# Exploring a minibinder for an IS4 family transposase

The target, an IS4 family transposase from Frankiaceae: MSDLPGALLAAKAAGYDHVIVDGTVIETDRVRLPGPTPGVDLWWSAKAHNHGGNIQVVSAPDDGWPLWTSDVRPGREHDSTALRASGALPVPADWTTEVGEILTDLGYEGLRDQVTIPAKRAKGGGLTLDQQNHNRTHNPLRAVGERANALLKVTFRALRNVTLDPWKIGQITKAALVILHTEHGRTT

The starting binder, 63 residues long: QYTFEWPPGLYSDAEEVNMSQQSVAGYETILSLAGQYMSPEDRRYLETRLEAHRQFIRDKLAQ

Computed backbone of the complex, before any changes:
Amino acid sequence: MSDLPGALLAAKAAGYDHVIVDGTVIETDRVRLPGPTPGVDLWWSAKAHNHGGNIQVVSAPDDGWPLWTSDVRPGREHDSTALRASGALPVPADWTTEVGEILTDLGYEGLRDQVTIPAKRAKGGGLTLDQQNHNRTHNPLRAVGERANALLKVTFRALRNVTLDPWKIGQITKAALVILHTEHGRTT
Amino acid sequence: QYTFEWPPGLYSDAEEVNMSQQSVAGYETILSLAGQYMSPEDRRYLETRLEAHRQFIRDKLAQ
Repeated sequence: MSDLPGALLAAKAAGYDHVIVDGTVIETDRVRLPGPTPGVDLWWSAKAHNHGGNIQVVSAPDDGWPLWTSDVRPGREHDSTALRASGALPVPADWTTEVGEILTDLGYEGLRDQVTIPAKRAKGGGLTLDQQNHNRTHNPLRAVGERANALLKVTFRALRNVTLDPWKIGQITKAALVILHTEHGRTT
Repeated sequence: QYTFEWPPGLYSDAEEVNMSQQSVAGYETILSLAGQYMSPEDRRYLETRLEAHRQFIRDKLAQ
């Protein structure tokens, strides 16, 4: 399953009522290419404090099994920017109206009309009781997705000793997902 | 010498061949895109698994 709508249809067929989206930075050796910010390399990721590519990962809610991975974006991009640029959006209306939620962290705040984010504390104030209850339910469910990132990184450990063309990270990650799904007998 | 087998009793022969073909495609893709940049150890790890699936397919089709 190579595209997001297909992965979401498979998730619906598996009976999931939500999925999790999170970004991971796949670290690479230093790549000295200029980016749009003077003095900052294109592939530098402040989040990772290293060079790398941003991969958006959709994972299953039960144990964080990875369902889909995006094409790569430069590691300097925030998760919401990378998700927009990946070509995965807009989320199919059938998913959001008929199946369930896509749970994310606050790094996706600009996409809150398409994904579910935690409640953010108002300036100078605390969270209301409803917001606290939302976060108590939301945050543990979202955190399950961190397992998907760990499961995928086996391939990238194999690549850590080389200067990799970082634009290939997305295709390599998708190939790793095929191997993971096939060898474990589990796509969802 | 690494060998690969699918769990017995879970899959038909056709399913096992198809699954190994998918694994072969995945390993070939990774090696094609990144193989020249890998350490010899990491490249050999992937090539060993690729060959194990190729051998599984050959053995299954020879039956």

The site is a largely helical surface near the target's C-terminus. It includes nonpolar I172, A175 and I179, polar T182, and charged R157 and E183. The binder faces it with two helices and an N-terminal loop. Every residue numbered 155 or higher below belongs to the target, and the rest belong to the binder.

All structures and binding effects here are model predictions, so experiments could tell a different story. Each mutant is built on, and compared with, the best design so far, called the incumbent.

## L33K

L33K, in the binder's first helix, sends computed binding sharply down. The leucine rests against target Q171 and I172, whereas the lysine mutant has no reliably modelled binding mode. A likely reason is that a charged side chain makes a poor neighbour for nonpolar I172. The starting design remains the incumbent.

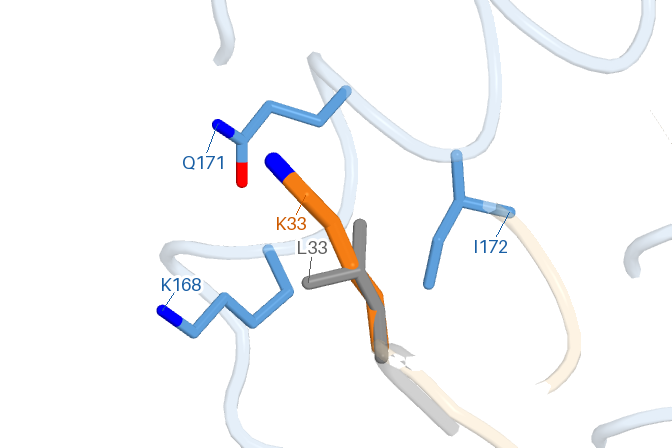
L33K near target K168, Q171 and I172, with the old side chain gray, the new one orange and target residues blue. Each close-up shows one of several predicted models, with close polar atoms joined by dashes; a bond that most other predictions lack is treated as absent in the text.

## Y27T

The Y27T mutant is a far poorer predicted binder. From the first helix, the tyrosine lays its ring against target I179 and hydrogen bonds to E183. Threonine also has a hydroxyl but is probably too short for either job, and the mutant's placement becomes uncertain.

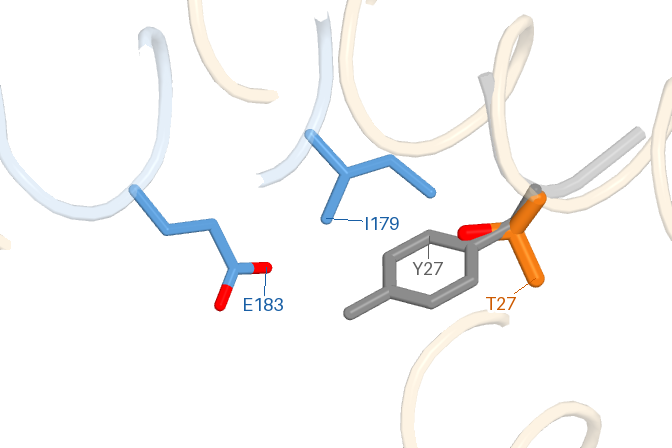
Y27T with target I179 and E183.

## I30Q

I30Q is predicted to be severely damaging. One helical turn beyond Y27, the isoleucine contacts target T155 and A175. With glutamine, no dependable complex emerges, plausibly because its amide must shed water to occupy a spot suited to hydrocarbon.

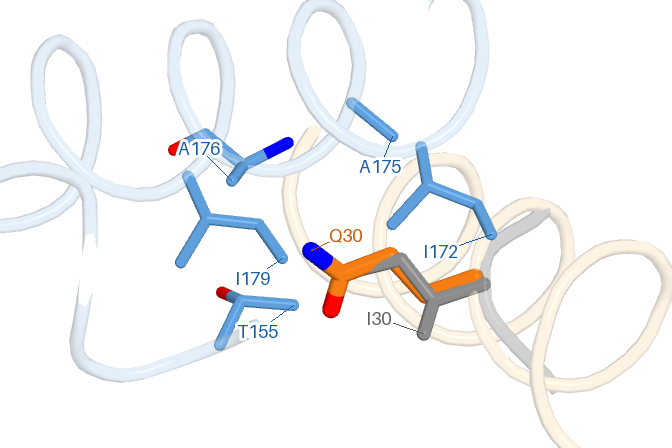
I30Q among target T155, I172, A175, A176 and I179.

## M38I

With M38I, in the loop between the binder's helices, computed binding goes down steeply. Both side chains only graze target A158, so the contacts do not explain the loss. Isoleucine branches close to the backbone and may fit this turn less comfortably.

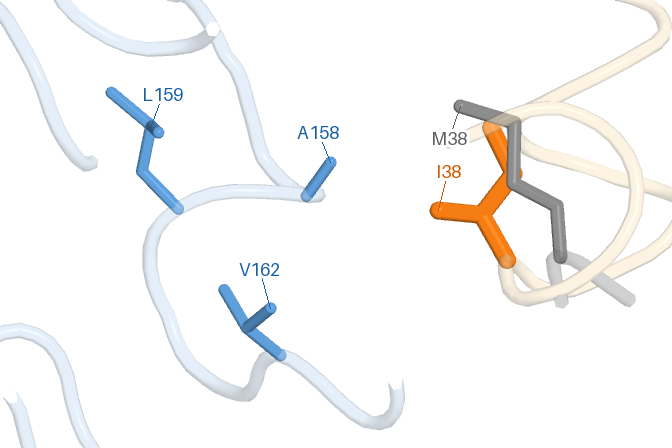
M38I near target A158, L159 and V162.

## Q22H

Q22H underperforms in silico. Glutamine and histidine both make marginal contact from the first helix with target V178 and T182. Elsewhere, binder D42 gains a salt bridge to target R157, so the contacts offer no clear cause for the decline.

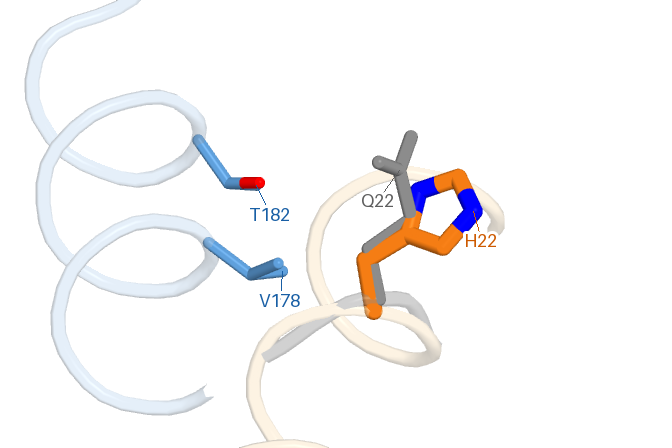
Q22H beside target V178 and T182.

## A34V

A34V yields a much poorer predicted binder. This first-helix alanine sits just within reach of target L159, L164 and I172. Valine might seem a natural match for such greasy neighbours, yet the mutant cannot be placed with confidence, suggesting too little room for its extra methyl groups.

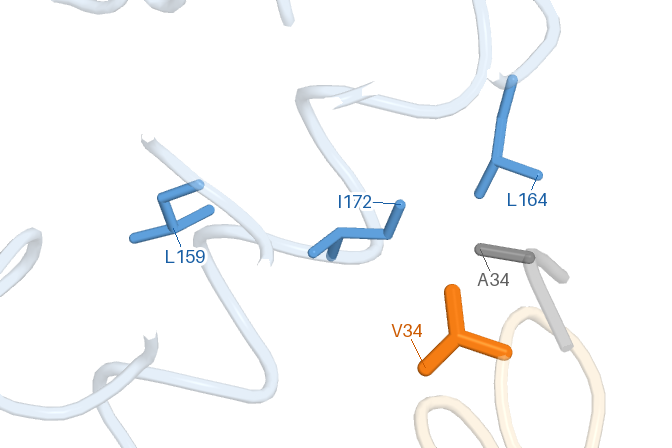
A34V facing target L159, L164 and I172.

## H53N

Computed binding goes up with H53N, in the second helix. Asparagine preserves histidine's hydrogen bond to target E183 using a smaller side chain. Elsewhere, binder W6 trades its packing against T182 and E183 for a hydrogen bond to the T182 backbone, while Y11 settles against target G185 and Q22 against T182. The compact amide may let this end of the interface seat better. This mutant becomes the incumbent.

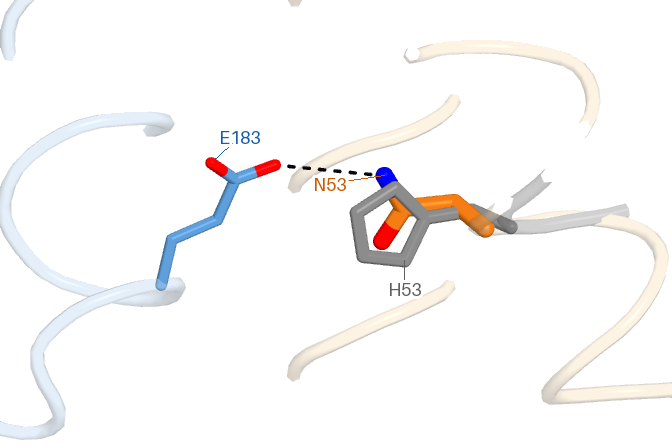
H53N with target E183.

## L33F

The L33F mutant underperforms badly in silico. Leucine's fit against target Q171 and I172 gives way to an uncertain binding mode. Since nonpolar phenylalanine and charged lysine both fare poorly, this position appears to depend on size and shape as well as hydrophobicity.

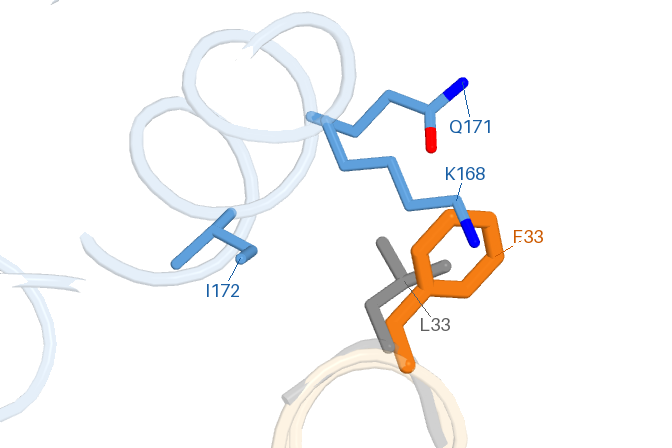
L33F near target K168, Q171 and I172.

## T29M+Y37S

Together, T29M+Y37S make a poorer predicted binder. In the first helix, methionine keeps threonine's contact with target A175. Y37 lies against target T163 and L164 and has a backbone hydrogen bond with T163; serine still touches and hydrogen bonds to T163 but loses L164. That reduced coverage may matter, although either substitution could be responsible.

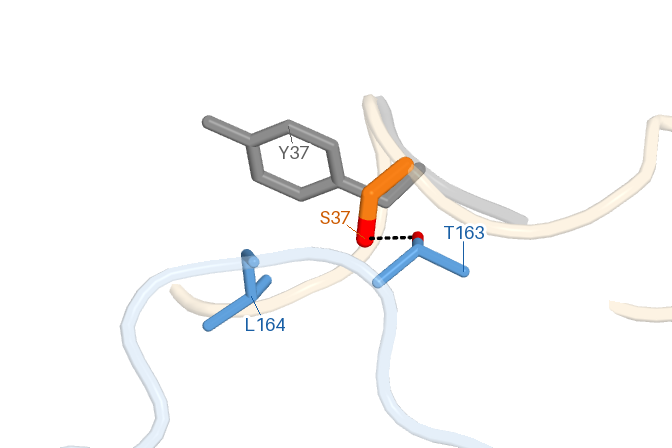
Y37S beside target T163 and L164.

## A34L

A34L drives computed binding far down. Alanine lightly brushes target L164 and I172, and leucine leaves the complex without a trustworthy arrangement. Taken with valine's result, this suggests that the helix runs too close to the target here to accept a larger side chain.

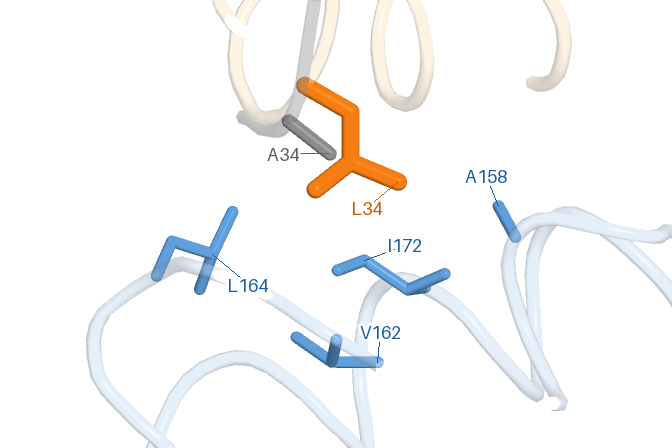
A34L among target A158, V162, L164 and I172.

## D42N+R49H

The second-helix pair D42N+R49H is predicted to be highly damaging. In the incumbent, D42 forms a salt bridge with target R157, and R49 forms one with target E183. Both replacements are largely or wholly neutral, and the mutant has no convincing docked position. Lost charge pairing is a reasonable explanation, but the two effects cannot be separated.

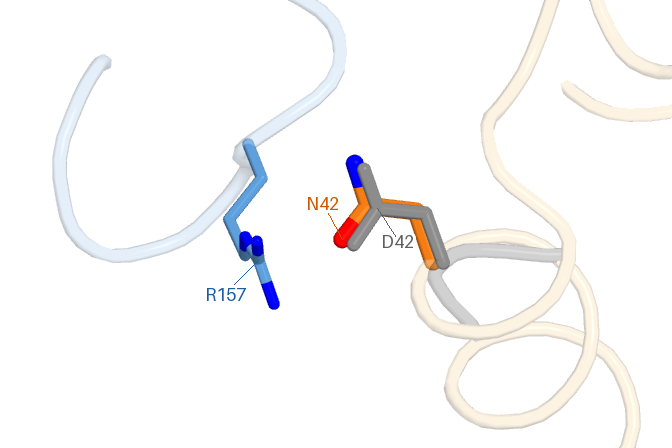
D42N with target R157.

## E16Q

E16Q outperforms the incumbent in silico. Neither side chain at this first-helix position holds a lasting contact with the target, so direct interactions do not account for the gain. Removing a negative charge might help the binder's own helix or its longer-range electrostatics. E16Q is carried forward with H53N.

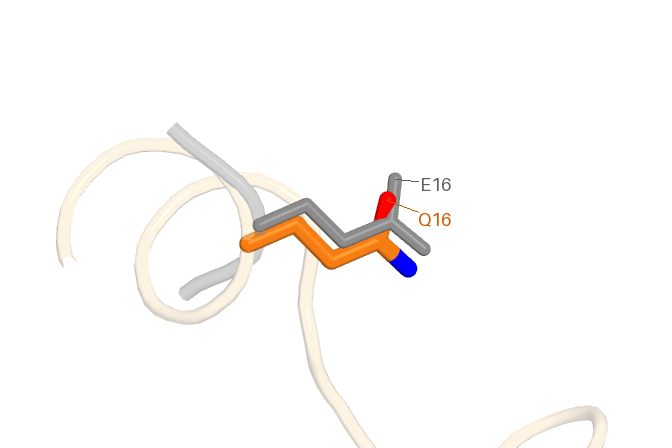
E16Q, with no target residue close enough to draw.

## D42E

D42E is predicted to be tolerated, with essentially no change. Aspartate's salt bridge to target R157 disappears, and the longer glutamate only skims R157 and A158. That particular bridge therefore seems dispensable, at least while the negative charge remains. The incumbent keeps D42.

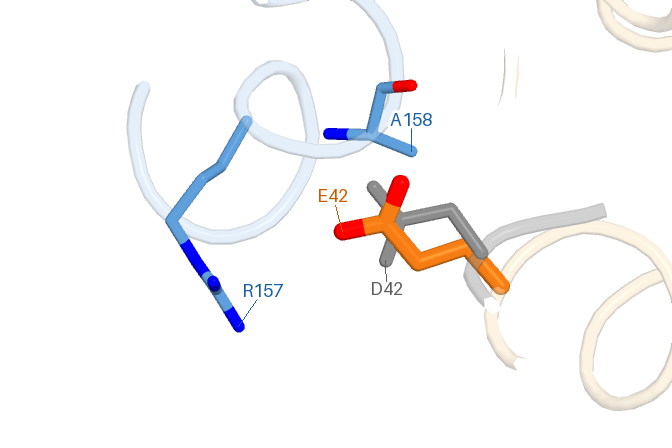
D42E near target R157 and A158.

## M19L+S23A

Computed binding goes down with M19L+S23A. In the incumbent's first helix, M19 leans on target T182 and S23 hydrogen bonds to it. In the mutant the binder shifts: leucine meets target T187 instead, and alanine touches T182 without a hydroxyl to offer.

Binder F4, W6 and P7 pick up packing contacts, but W6 and Y11 lose their hydrogen bonds to the target backbone, and Y11 no longer rests on G185. The new packing apparently fails to repay these losses, though neither substitution can be singled out.

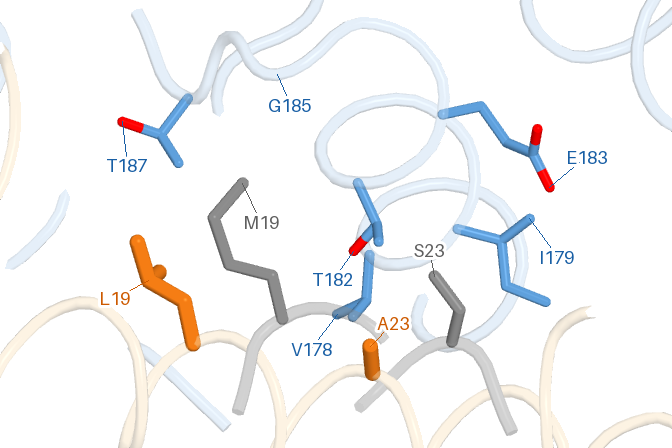
M19L+S23A with target V178, I179, T182, E183, G185 and T187.

## M19R+L33E

M19R+L33E is a far poorer predicted binder. Charged residues replace the methionine against target T182 and the leucine against Q171 and I172, and the resulting geometry is unreliable. The other substitutions at position 33 make L33E a plausible cause, but M19R may contribute.

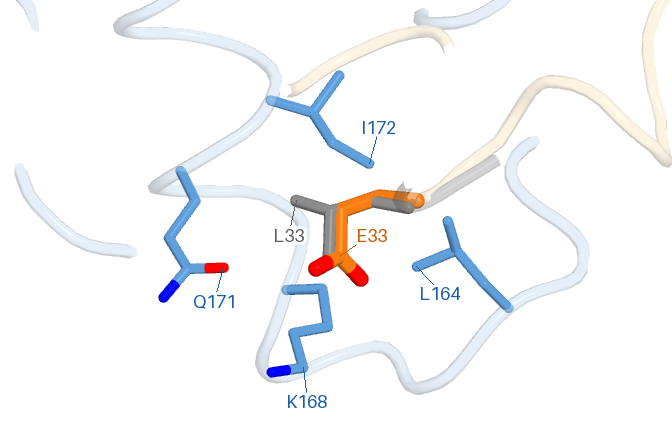
L33E near target L164, K168, Q171 and I172.

## M38Y+D42N

The M38Y+D42N mutant underperforms by a wide margin in silico. Tyrosine makes fuller contact with target A158 than methionine does, but asparagine gives up the R157 salt bridge and finds no stable partner. Farther away, binder W6 loses its hydrogen bond to T182, while Y11 and M19 lose packing against G185 and T182, respectively. A disturbed loop, a missing charge or both could be unsettling the interface.

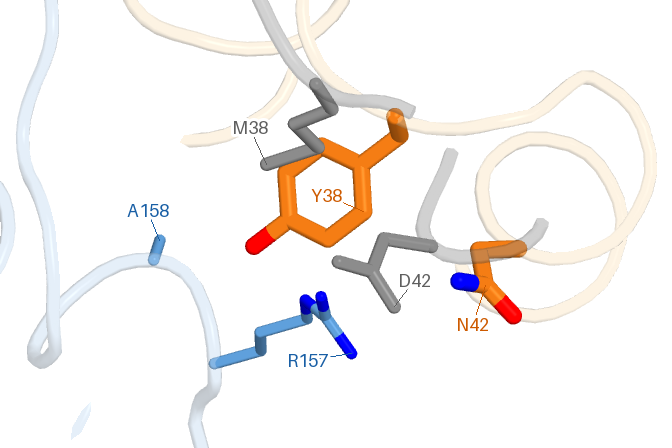
M38Y+D42N beside target R157 and A158.

## E5P+L10K

E5P+L10K, in the N-terminal loop, is predicted to be advantageous. E5 touches target H184 and shares a backbone-to-backbone hydrogen bond with E183, and proline keeps neither interaction. Position 10 has no persistent target contact before or after.

Binder F4 now takes over the backbone pairing with E183, and W6 adds a hydrogen bond to that residue's backbone, although Y11 loses packing against G185. Proline may stiffen the loop in a useful shape, and both substitutions make the binder less negative, so the credit belongs to the pair. Both join the incumbent.

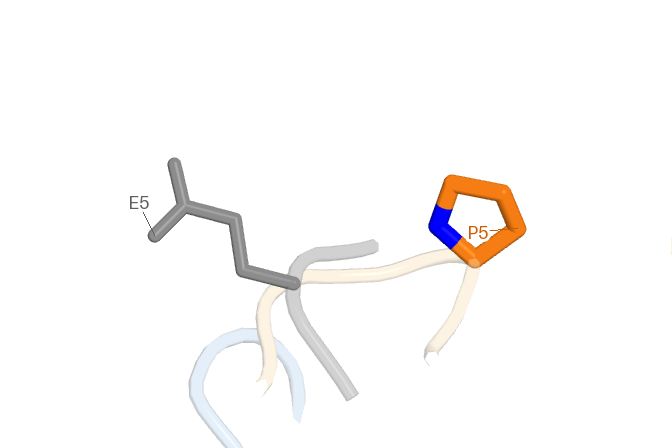
E5P, with no target residue near enough to be shown.

## Y37Q

Y37Q leaves computed binding about level. Tyrosine lies against target T163 and L164, which glutamine only just reaches. The aromatic ring thus appears optional at this end of the first helix. The incumbent retains Y37.

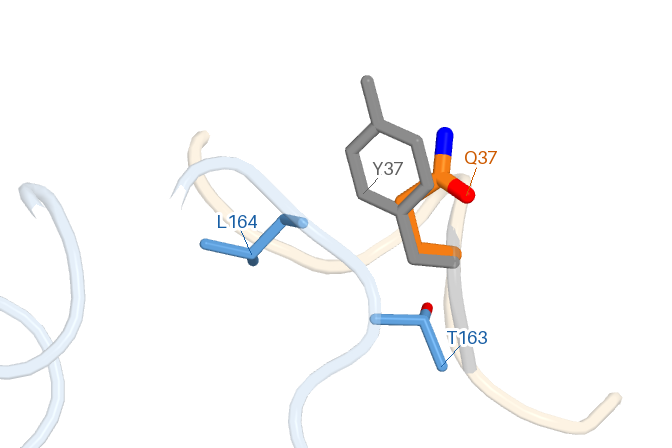
Y37Q beside target T163 and L164.

## The final design: E5P+L10K+E16Q+H53N

The overall best design, a far better predicted binder than the start: QYTFPWPPGKYSDAEQVNMSQQSVAGYETILSLAGQYMSPEDRRYLETRLEANRQFIRDKLAQ

Its interface is modelled with confidence. Of the four new residues, only N53 steadily contacts the target, which suggests that much of the improvement is indirect.

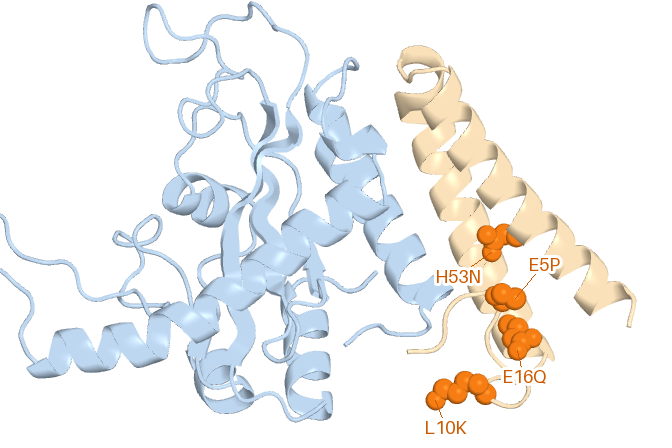
The final complex, with the target pale blue, the binder pale orange and side chains that differ from the start as orange spheres.

## What this target wants

The predictions favor a closely fitted, mostly nonpolar helix face against target I172, A175, A176 and I179. On the binder, that means leucine at 33, a hydrophobic side chain such as isoleucine at 30, and a small alanine at 34. Tyrosine at 27 supplies both a ring for I179 and a hydroxyl for E183.

Around target T182 and E183, the favored designs provide polar partners. Binder Y27, R49 and N53 converge on E183, with asparagine preferred to histidine at 53. M19, Q22 and S23 meet T182, while F4, W6 and Y11 hydrogen bond to the target backbone. Support for M19, S23 and R49 is less direct, since they change only in paired substitutions.

Near target R157 and A158, the predictions support keeping methionine at 38 and, more tentatively, either acidic residue at 42. Position 37 accepts glutamine, and positions without steady contacts are worth exploring. The changes to avoid are charge or aromatic bulk at 33, larger side chains at 34, a polar replacement at 30 and a short one at 27.